Substitutions in a minibinder against Mesonia arginyl-tRNA synthetase

The starting design was an 81-residue minibinder that laid two helices against arginyl-tRNA synthetase from Mesonia, or possibly a single domain of it. All structures and binding effects described here were computed, and none was measured.

Target sequence: MLFNVSYRNPKITNTINQTVGLPFTLKERFALKGIGSGKLYINSSSIEIHNLLVLDSYLNVCNIEIRPDGIILGFRSLLESYALIIPYYQLKIYKGKAEEYSIYGNKHFVKIKADSPKIHRFMKKTLALKADHSSSSNQGYY

Starting design: NEEKLRHIIRDFIYDLKQFIQQAEDDLKEIKKFAEESEDDDDDEESKEKVIELIRFFVIINHKRLVEIIIDFIKEIKKALQ

Co-folded model of the target and the binder:
Amino acid sequence: MLFNVSYRNPKITNTINQTVGLPFTLKERFALKGIGSGKLYINSSSIEIHNLLVLDSYLNVCNIEIRPDGIILGFRSLLESYALIIPYYQLKIYKGKAEEYSIYGNKHFVKIKADSPKIHRFMKKTLALKADHSSSSNQGYY
Amino acid sequence: NEEKLRHIIRDFIYDLKQFIQQAEDDLKEIKKFAEESEDDDDDEESKEKVIELIRFFVIINHKRLVEIIIDFIKEIKKALQ
Repeated sequence: MLFNVSYRNPKITNTINQTVGLPFTLKERFALKGIGSGKLYINSSSIEIHNLLVLDSYLNVCNIEIRPDGIILGFRSLLESYALIIPYYQLKIYKGKAEEYSIYGNKHFVKIKADSPKIHRFMKKTLALKADHSSSSNQGYY
Repeated sequence: NEEKLRHIIRDFIYDLKQFIQQAEDDLKEIKKFAEESEDDDDDEESKEKVIELIRFFVIINHKRLVEIIIDFIKEIKKALQ
């Protein structure tokens, strides 16, 4: 699900929380050693995301926040903030040989540059949480 | 160029606003925990847990702020080349 999150909207917030879970608490974020990817550079993306990104003349960047039941992929274009919401059962992450991660959620995808150990560690953490969620929910996704 | 610098500054301001909002939410969490444990007779254990949460708050939010500042400086250096 792709939302414009530039304006606070309780309905959108509730939908996000129902889809990917509530934000981790401070204690949980400390135990996880952080829950955010930092800045990620986008190599390519699916058409709806691409069309939003090309409206801005700056470098195409995003960030990923982990949640108990999925992820939120955030990016900005023309002073507006967008969020791609991916529950773990829809989430697919592949590592390519070209120092690239491909992140899929239903009809949407983003391919990001993977040029640091920090990015690899974050992706491992995300996949571990997806695997733990699948074991608990018996859904069988990676 | 001037347009690149404007984008870098806007992104930095946005990241700072998100950081402040998260820090406020973290402080509310600590306050709520402290209030819920304020009136029990196990003050030593409750006090230790509050201090632990404050320590987590400082570590996590300091790290995040440093990252935001370092990224900003890095982008400025690139734009000035």

On the binder's first helix, H7 rested on target Y58, R10 and D11 formed salt bridges with target D56 and R76, and Y14 met target R76 and S81. Farther along, binder Q22, D26, E29 and I30 joined F56, I59 and I60 of the second helix around the target stretch from T25 to F30. Binder E67 and E75 paired with target K118 and K39.

Step 1 combined Y14F and I60L. Binder Y14 had leaned on target R76 and hydrogen-bonded to S81, while I60 lay against target R29 and F30. Against the running best, the variant won on predicted affinity, and both substitutions were kept. F14 stayed on R76 without the hydrogen bond, and L60 had the same partners as before. The hydroxyl seemed dispensable, but the contacts did not explain the gain.

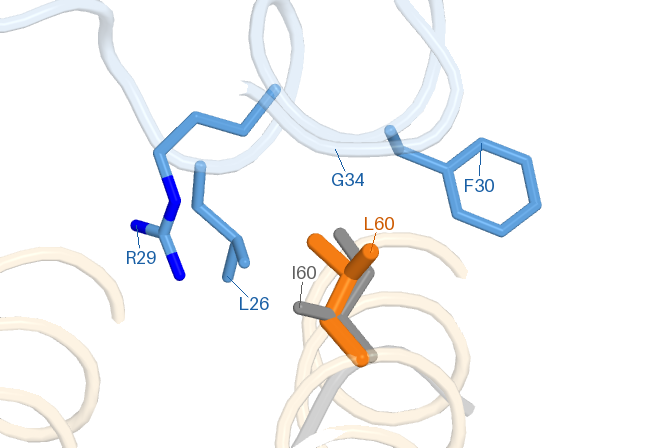
I60L near target L26, R29 and F30, with the old side chain in gray, the new one in orange and target residues in blue. Here and below, any dashes link polar atoms that lie close in one sampled model; only those that persist from model to model count as bonds in the text.

Step 2 tried D26W and E75Y. Binder D26 had touched target L26 and formed a salt bridge with R29, and E75 was hydrogen-bonded to target Y41. In silico, affinity declined steeply relative to the running best, and the pair was dropped. The pose shifted, with W26 lying on target L26 and R29 and Y75 on target L79. Trading two carboxylates for bulky rings probably cost both polar pairing and fit.

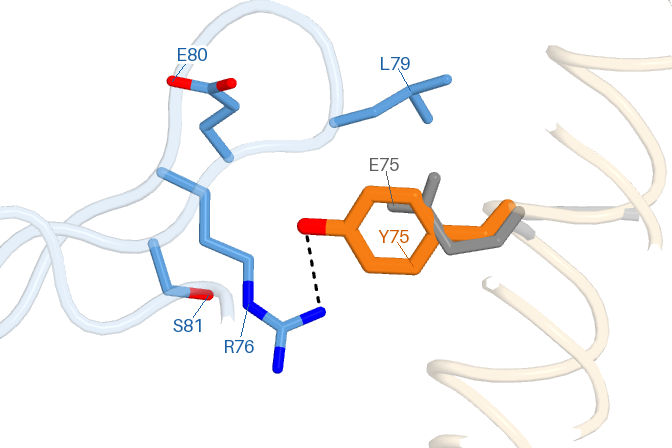
E75Y near target R76, L79, E80 and S81, with the old binder laid onto the new pose.

Step 3 introduced H7S and E75D, where the histidine had rested on target Y58 and the glutamate had bonded to target Y41. Predicted binding was better than that of the running best, so both were carried forward. S7 kept the Y58 contact and hydrogen-bonded to target D56 and the L59 backbone, while its own backbone bonded to target R76. D75 retained Y41, formed a salt bridge with target K39 and touched L59. Binder D11 also paired with K39. The shorter side chains may have let the helices settle closer, though neither was tested alone.

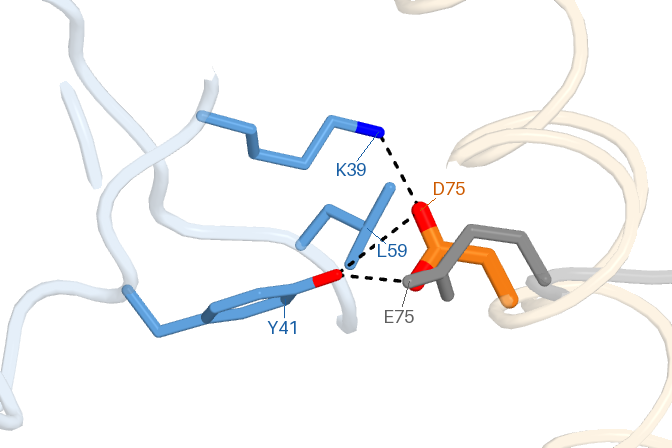
E75D beside target K39, Y41 and L59.

Step 4 made D11Q and E29Q. Binder D11 had paired with target K39 and touched L59, while E29 lay on target T25 and L26 and hydrogen-bonded to the L26 backbone. When these were introduced into the running best, modelled binding was left essentially unchanged, and neither was kept. Q11 contacted target L59 and V61 and bonded to R76, perhaps offsetting the lost salt bridge. Q29 preserved the backbone hydrogen bond.

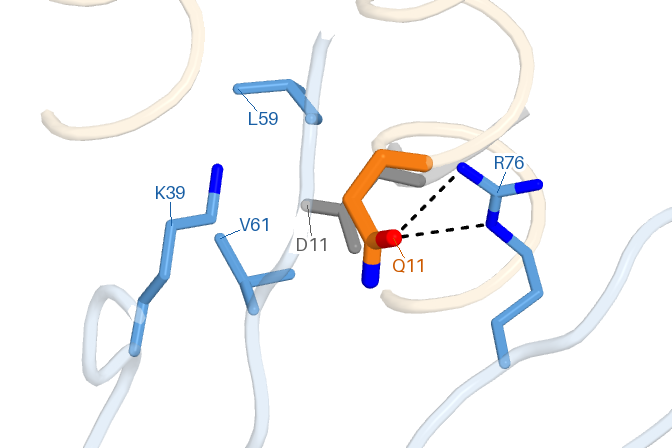
D11Q among target K39, L59, V61 and R76.

Step 5 paired E48I with F56Y. Binder E48 had no lasting contact with the target, whereas F56 covered target L26, K27 and F30. The variant tied with the running best on computed affinity and was set aside. I48 likewise found no partner, and Y56 covered the same residues, so the added hydroxyl apparently contributed little.

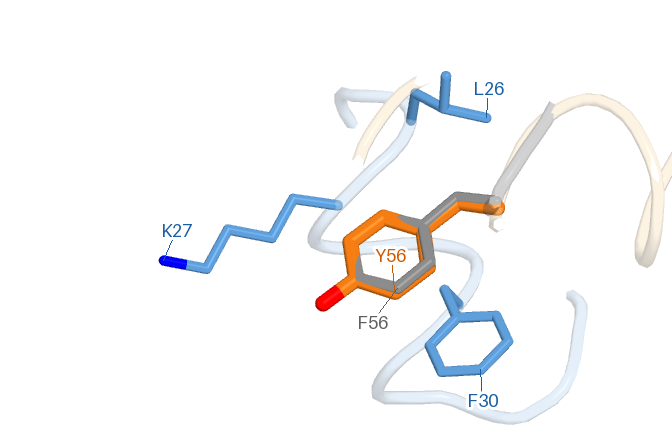
F56Y against target L26, K27 and F30.

Step 6 tested D75L and K78V. Binder D75 had engaged target K39, Y41 and L59, and K78 sat near the like charge of target K113. In silico, affinity fell far below that of the running best, and both were discarded. L75 merely rested against K39, V78 made no stable contact, and binder S7 lost its bond to the target L59 backbone. Losing the aspartate's salt bridge and hydrogen bond probably outweighed any relief from repulsion.

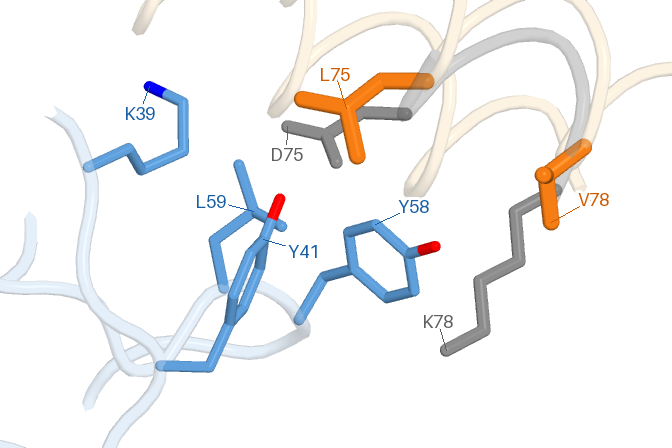
D75L and K78V with target K39, Y41, Y58 and L59.

Step 7 combined K4I and F56V. Binder K4 had lain along target Y58, and F56 on target L26, K27 and F30. Predicted binding was worse than that of the running best, which stayed as it was. I4 only grazed Y58, and binder S7 lost its contacts with target D56, Y58 and L59. V56 kept L26 and F30, while binder L53 took over K27. The disturbance around S7 was a plausible cause, though the two substitutions could not be separated.

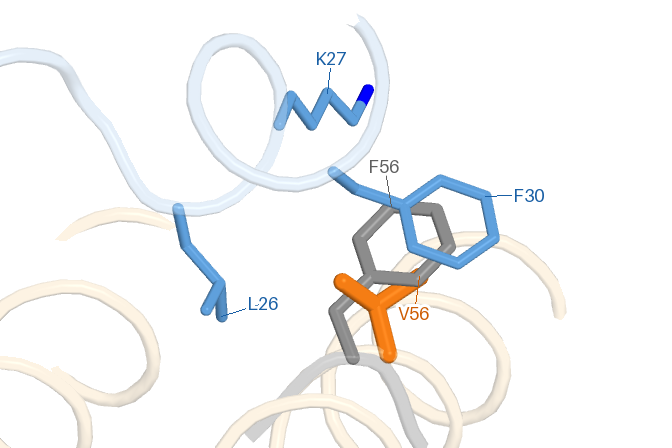
F56V beside target L26, K27 and F30.

Step 8 made E29L and F57R. Binder E29 had held target T25 and L26, including the backbone hydrogen bond, while F57 only brushed L26. With these in the running best, computed binding was greatly weakened, and neither was retained. L29 had no persistent target contact, and R57 lay against L26. Either the missing hydrogen bond or a charge placed beside a hydrophobic side chain could have been responsible.

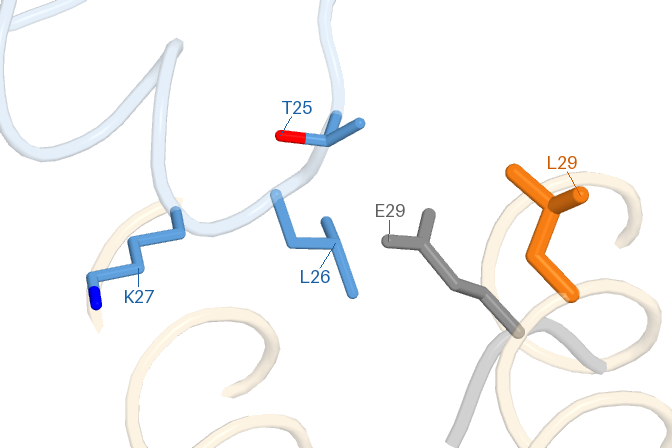
E29L near target T25, L26 and K27.

Step 9 brought in R10K together with F56V. Binder R10 had formed a salt bridge with target D56 and touched L78 and L79, close to the like charge of target R76. F56 still covered target L26, K27 and F30. Against the running best, the variant won on predicted affinity, and both substitutions were adopted. K10 lay along target R76 and L79. V56 held L26 and F30, while binder L53 reached target K27 and binder F57 settled on L26. Lysine may sit more comfortably beside R76 than a second arginine does. Since F56V had also appeared in a losing pair, its own contribution remained uncertain.

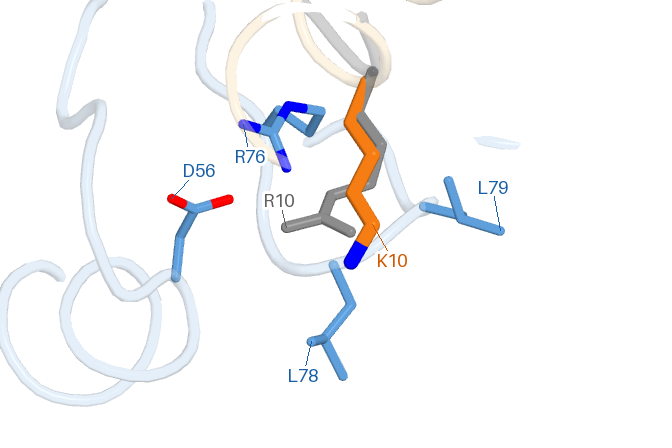
R10K among target D56, R76, L78 and L79.

Step 10 tried E29T and L60Q. Binder E29 had contacted target T25 and L26, and L60 had rested on target R29 and F30. In silico, affinity declined sharply relative to the running best, and the pair was dropped. T29 lost steady contact, and Q60 kept only F30. Threonine was probably too short to reach the target backbone, and a polar amide may have suited the hydrophobic patch poorly.

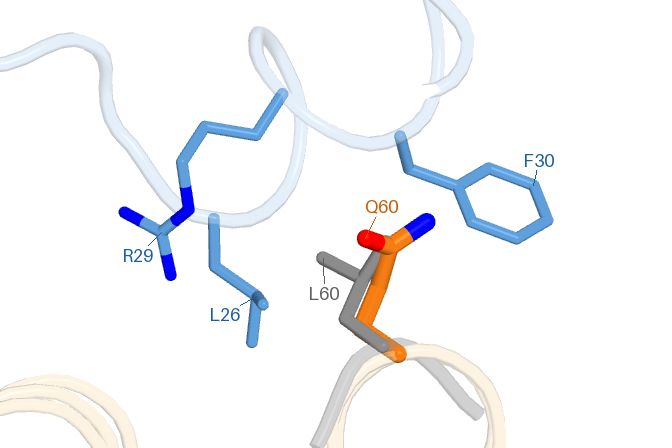
L60Q beside target L26, R29 and F30.

Step 11 paired E3H with D26W. Binder E3 had just skimmed target S57, and D26 had touched target L26 while pairing with R29. Modelled binding was worse than that of the running best, so neither was kept. H3 found no regular partner, W26 lay on L26 and R29 without the salt bridge, and the hydrogen bonds of binder S7 rearranged. Both variants carrying W26 had now lost, suggesting that extra bulk could not replace the charge pair.

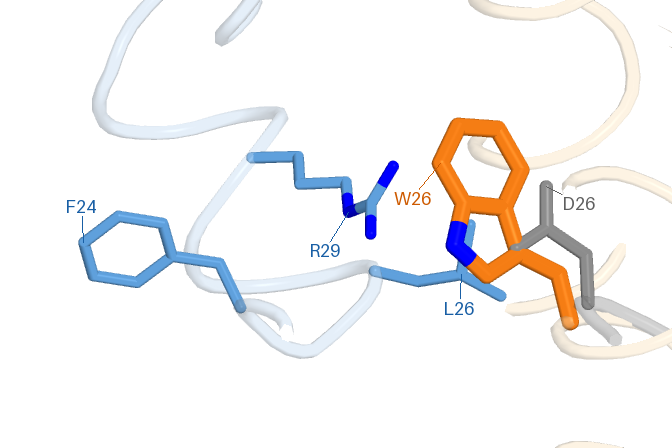
D26W near target F24, L26 and R29.

Step 12 made E3A and E67R, where E3 had grazed target S57 and E67 had formed a salt bridge with target K118. When these entered the running best, predicted binding was weakened, and they were discarded. A3 remained as marginal as the glutamate, whereas R67 put a positive charge next to K118. Turning attraction into repulsion was the likelier cause.

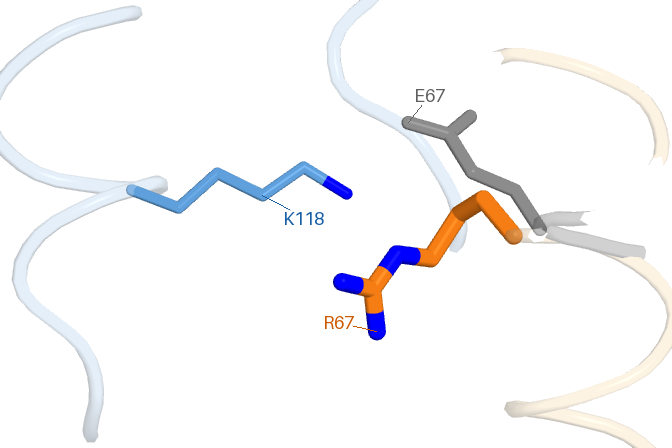
E67R beside target K118.

Step 13 tested E29F and E67M, replacing the glutamates that met target T25 and L26 at one site and target K118 at the other. The variant lost heavily to the running best on computed affinity and was set aside. F29 made no lasting contact, M67 touched K118 with no charge to offer, and binder S7 lost its hold on target D56, Y58 and L59. Removing two polar anchors together may have loosened the wider interface.

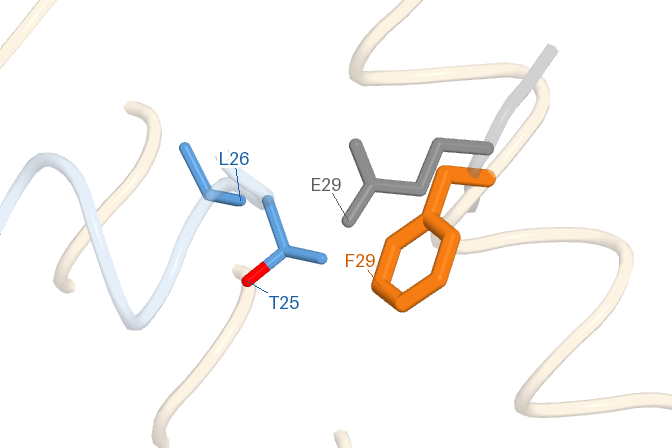
E29F near target T25 and L26.

Step 14 combined F14Y and Q21M. Binder F14 by then lay on target F75, R76 and S81, and Q21 on target R8. In silico, affinity was on par with the running best, which was left unchanged. Y14 kept the same neighbours, again suggesting that the hydroxyl mattered little. M21 stayed on R8 and added a backbone hydrogen bond to it, while binder Q18 lost its bond to target N63.

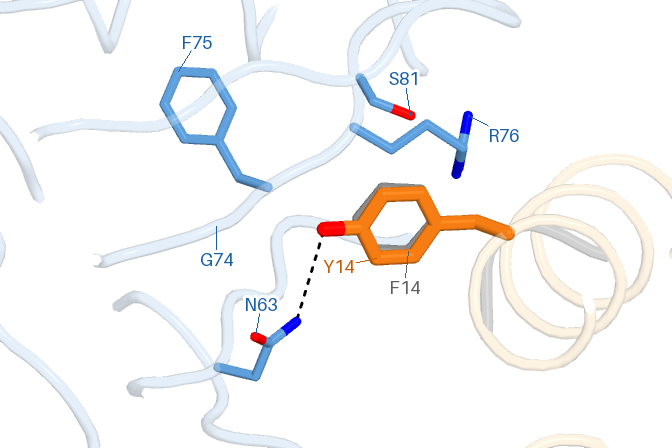
F14Y among target N63, G74, F75, R76 and S81.

Step 15 introduced S7Y and E29Q. Binder S7 had touched target Y58 and bonded to D56 and the L59 backbone, and E29 had bonded to the target L26 backbone. Predicted binding was far worse than that of the running best, and both were dropped. Y7 pressed on D56 and L59 without those hydrogen bonds, and binder K10, D11 and F14 each lost a contact. E29Q had been tolerated in step 4, which pointed toward crowding by the tyrosine, but here Q29 also lost its backbone bond and may have shared the cost.

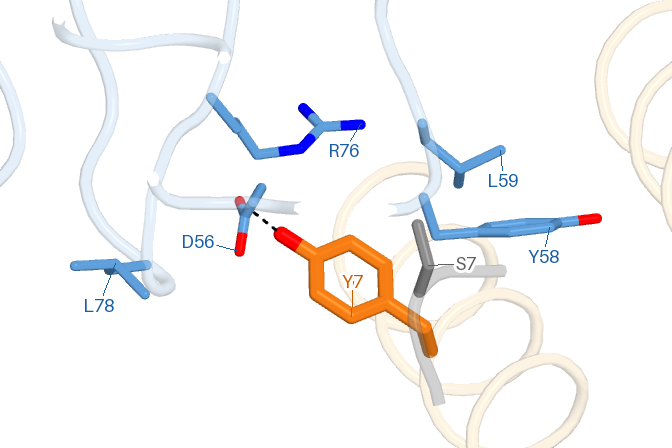
S7Y among target D56, Y58, L59, R76 and L78.

Step 16 made I8V and I59V. Binder I8 had rested on target Y58 and L59, and binder I59 on target F30. With these in the running best, modelled binding was essentially unchanged, and neither was adopted. V8 kept both partners, while V59 scarcely reached F30. Slightly smaller hydrophobic side chains appeared acceptable at these positions.

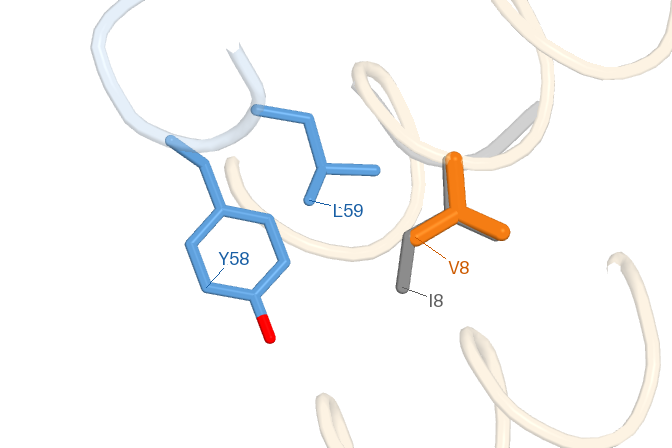
I8V against target Y58 and L59.

The best design overall came from step 9 and carried H7S, R10K, Y14F, F56V, I60L and E75D. Its predicted binding was far better than that of the start, and its interface was modelled with confidence.

Final design: NEEKLRSIIKDFIFDLKQFIQQAEDDLKEIKKFAEESEDDDDDEESKEKVIELIRVFVILNHKRLVEIIIDFIKDIKKALQ

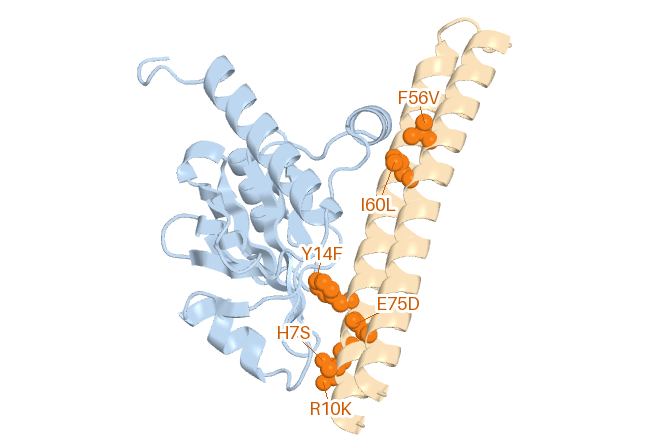
The whole final complex, with the target in pale blue, the binder in pale orange and side chains that differ from the start as orange spheres.

For this target, the predictions favored hydrophobic cover over target L26 and F30, supplied by binder positions 30, 53, 56, 57, 59 and 60, with some freedom of size at 56 and 59. They favored acidic binder residues at 26, 67 and 75, facing target R29, K118 and K39, and a side chain at 29, such as glutamate, able to hydrogen-bond to the target L26 backbone. Near target Y58, L59 and R76, the preferred binder had a small polar serine at 7, an aliphatic residue at 8, lysine at 10 and an aromatic ring at 14. Since substitutions always came in pairs, these preferences are inferences. On that basis, the predictions argued against bulky rings at binder positions 7 and 26, hydrophobic or short residues at 29, a charge at 57, a polar residue at 60, and giving up the negative charge at 67 or 75.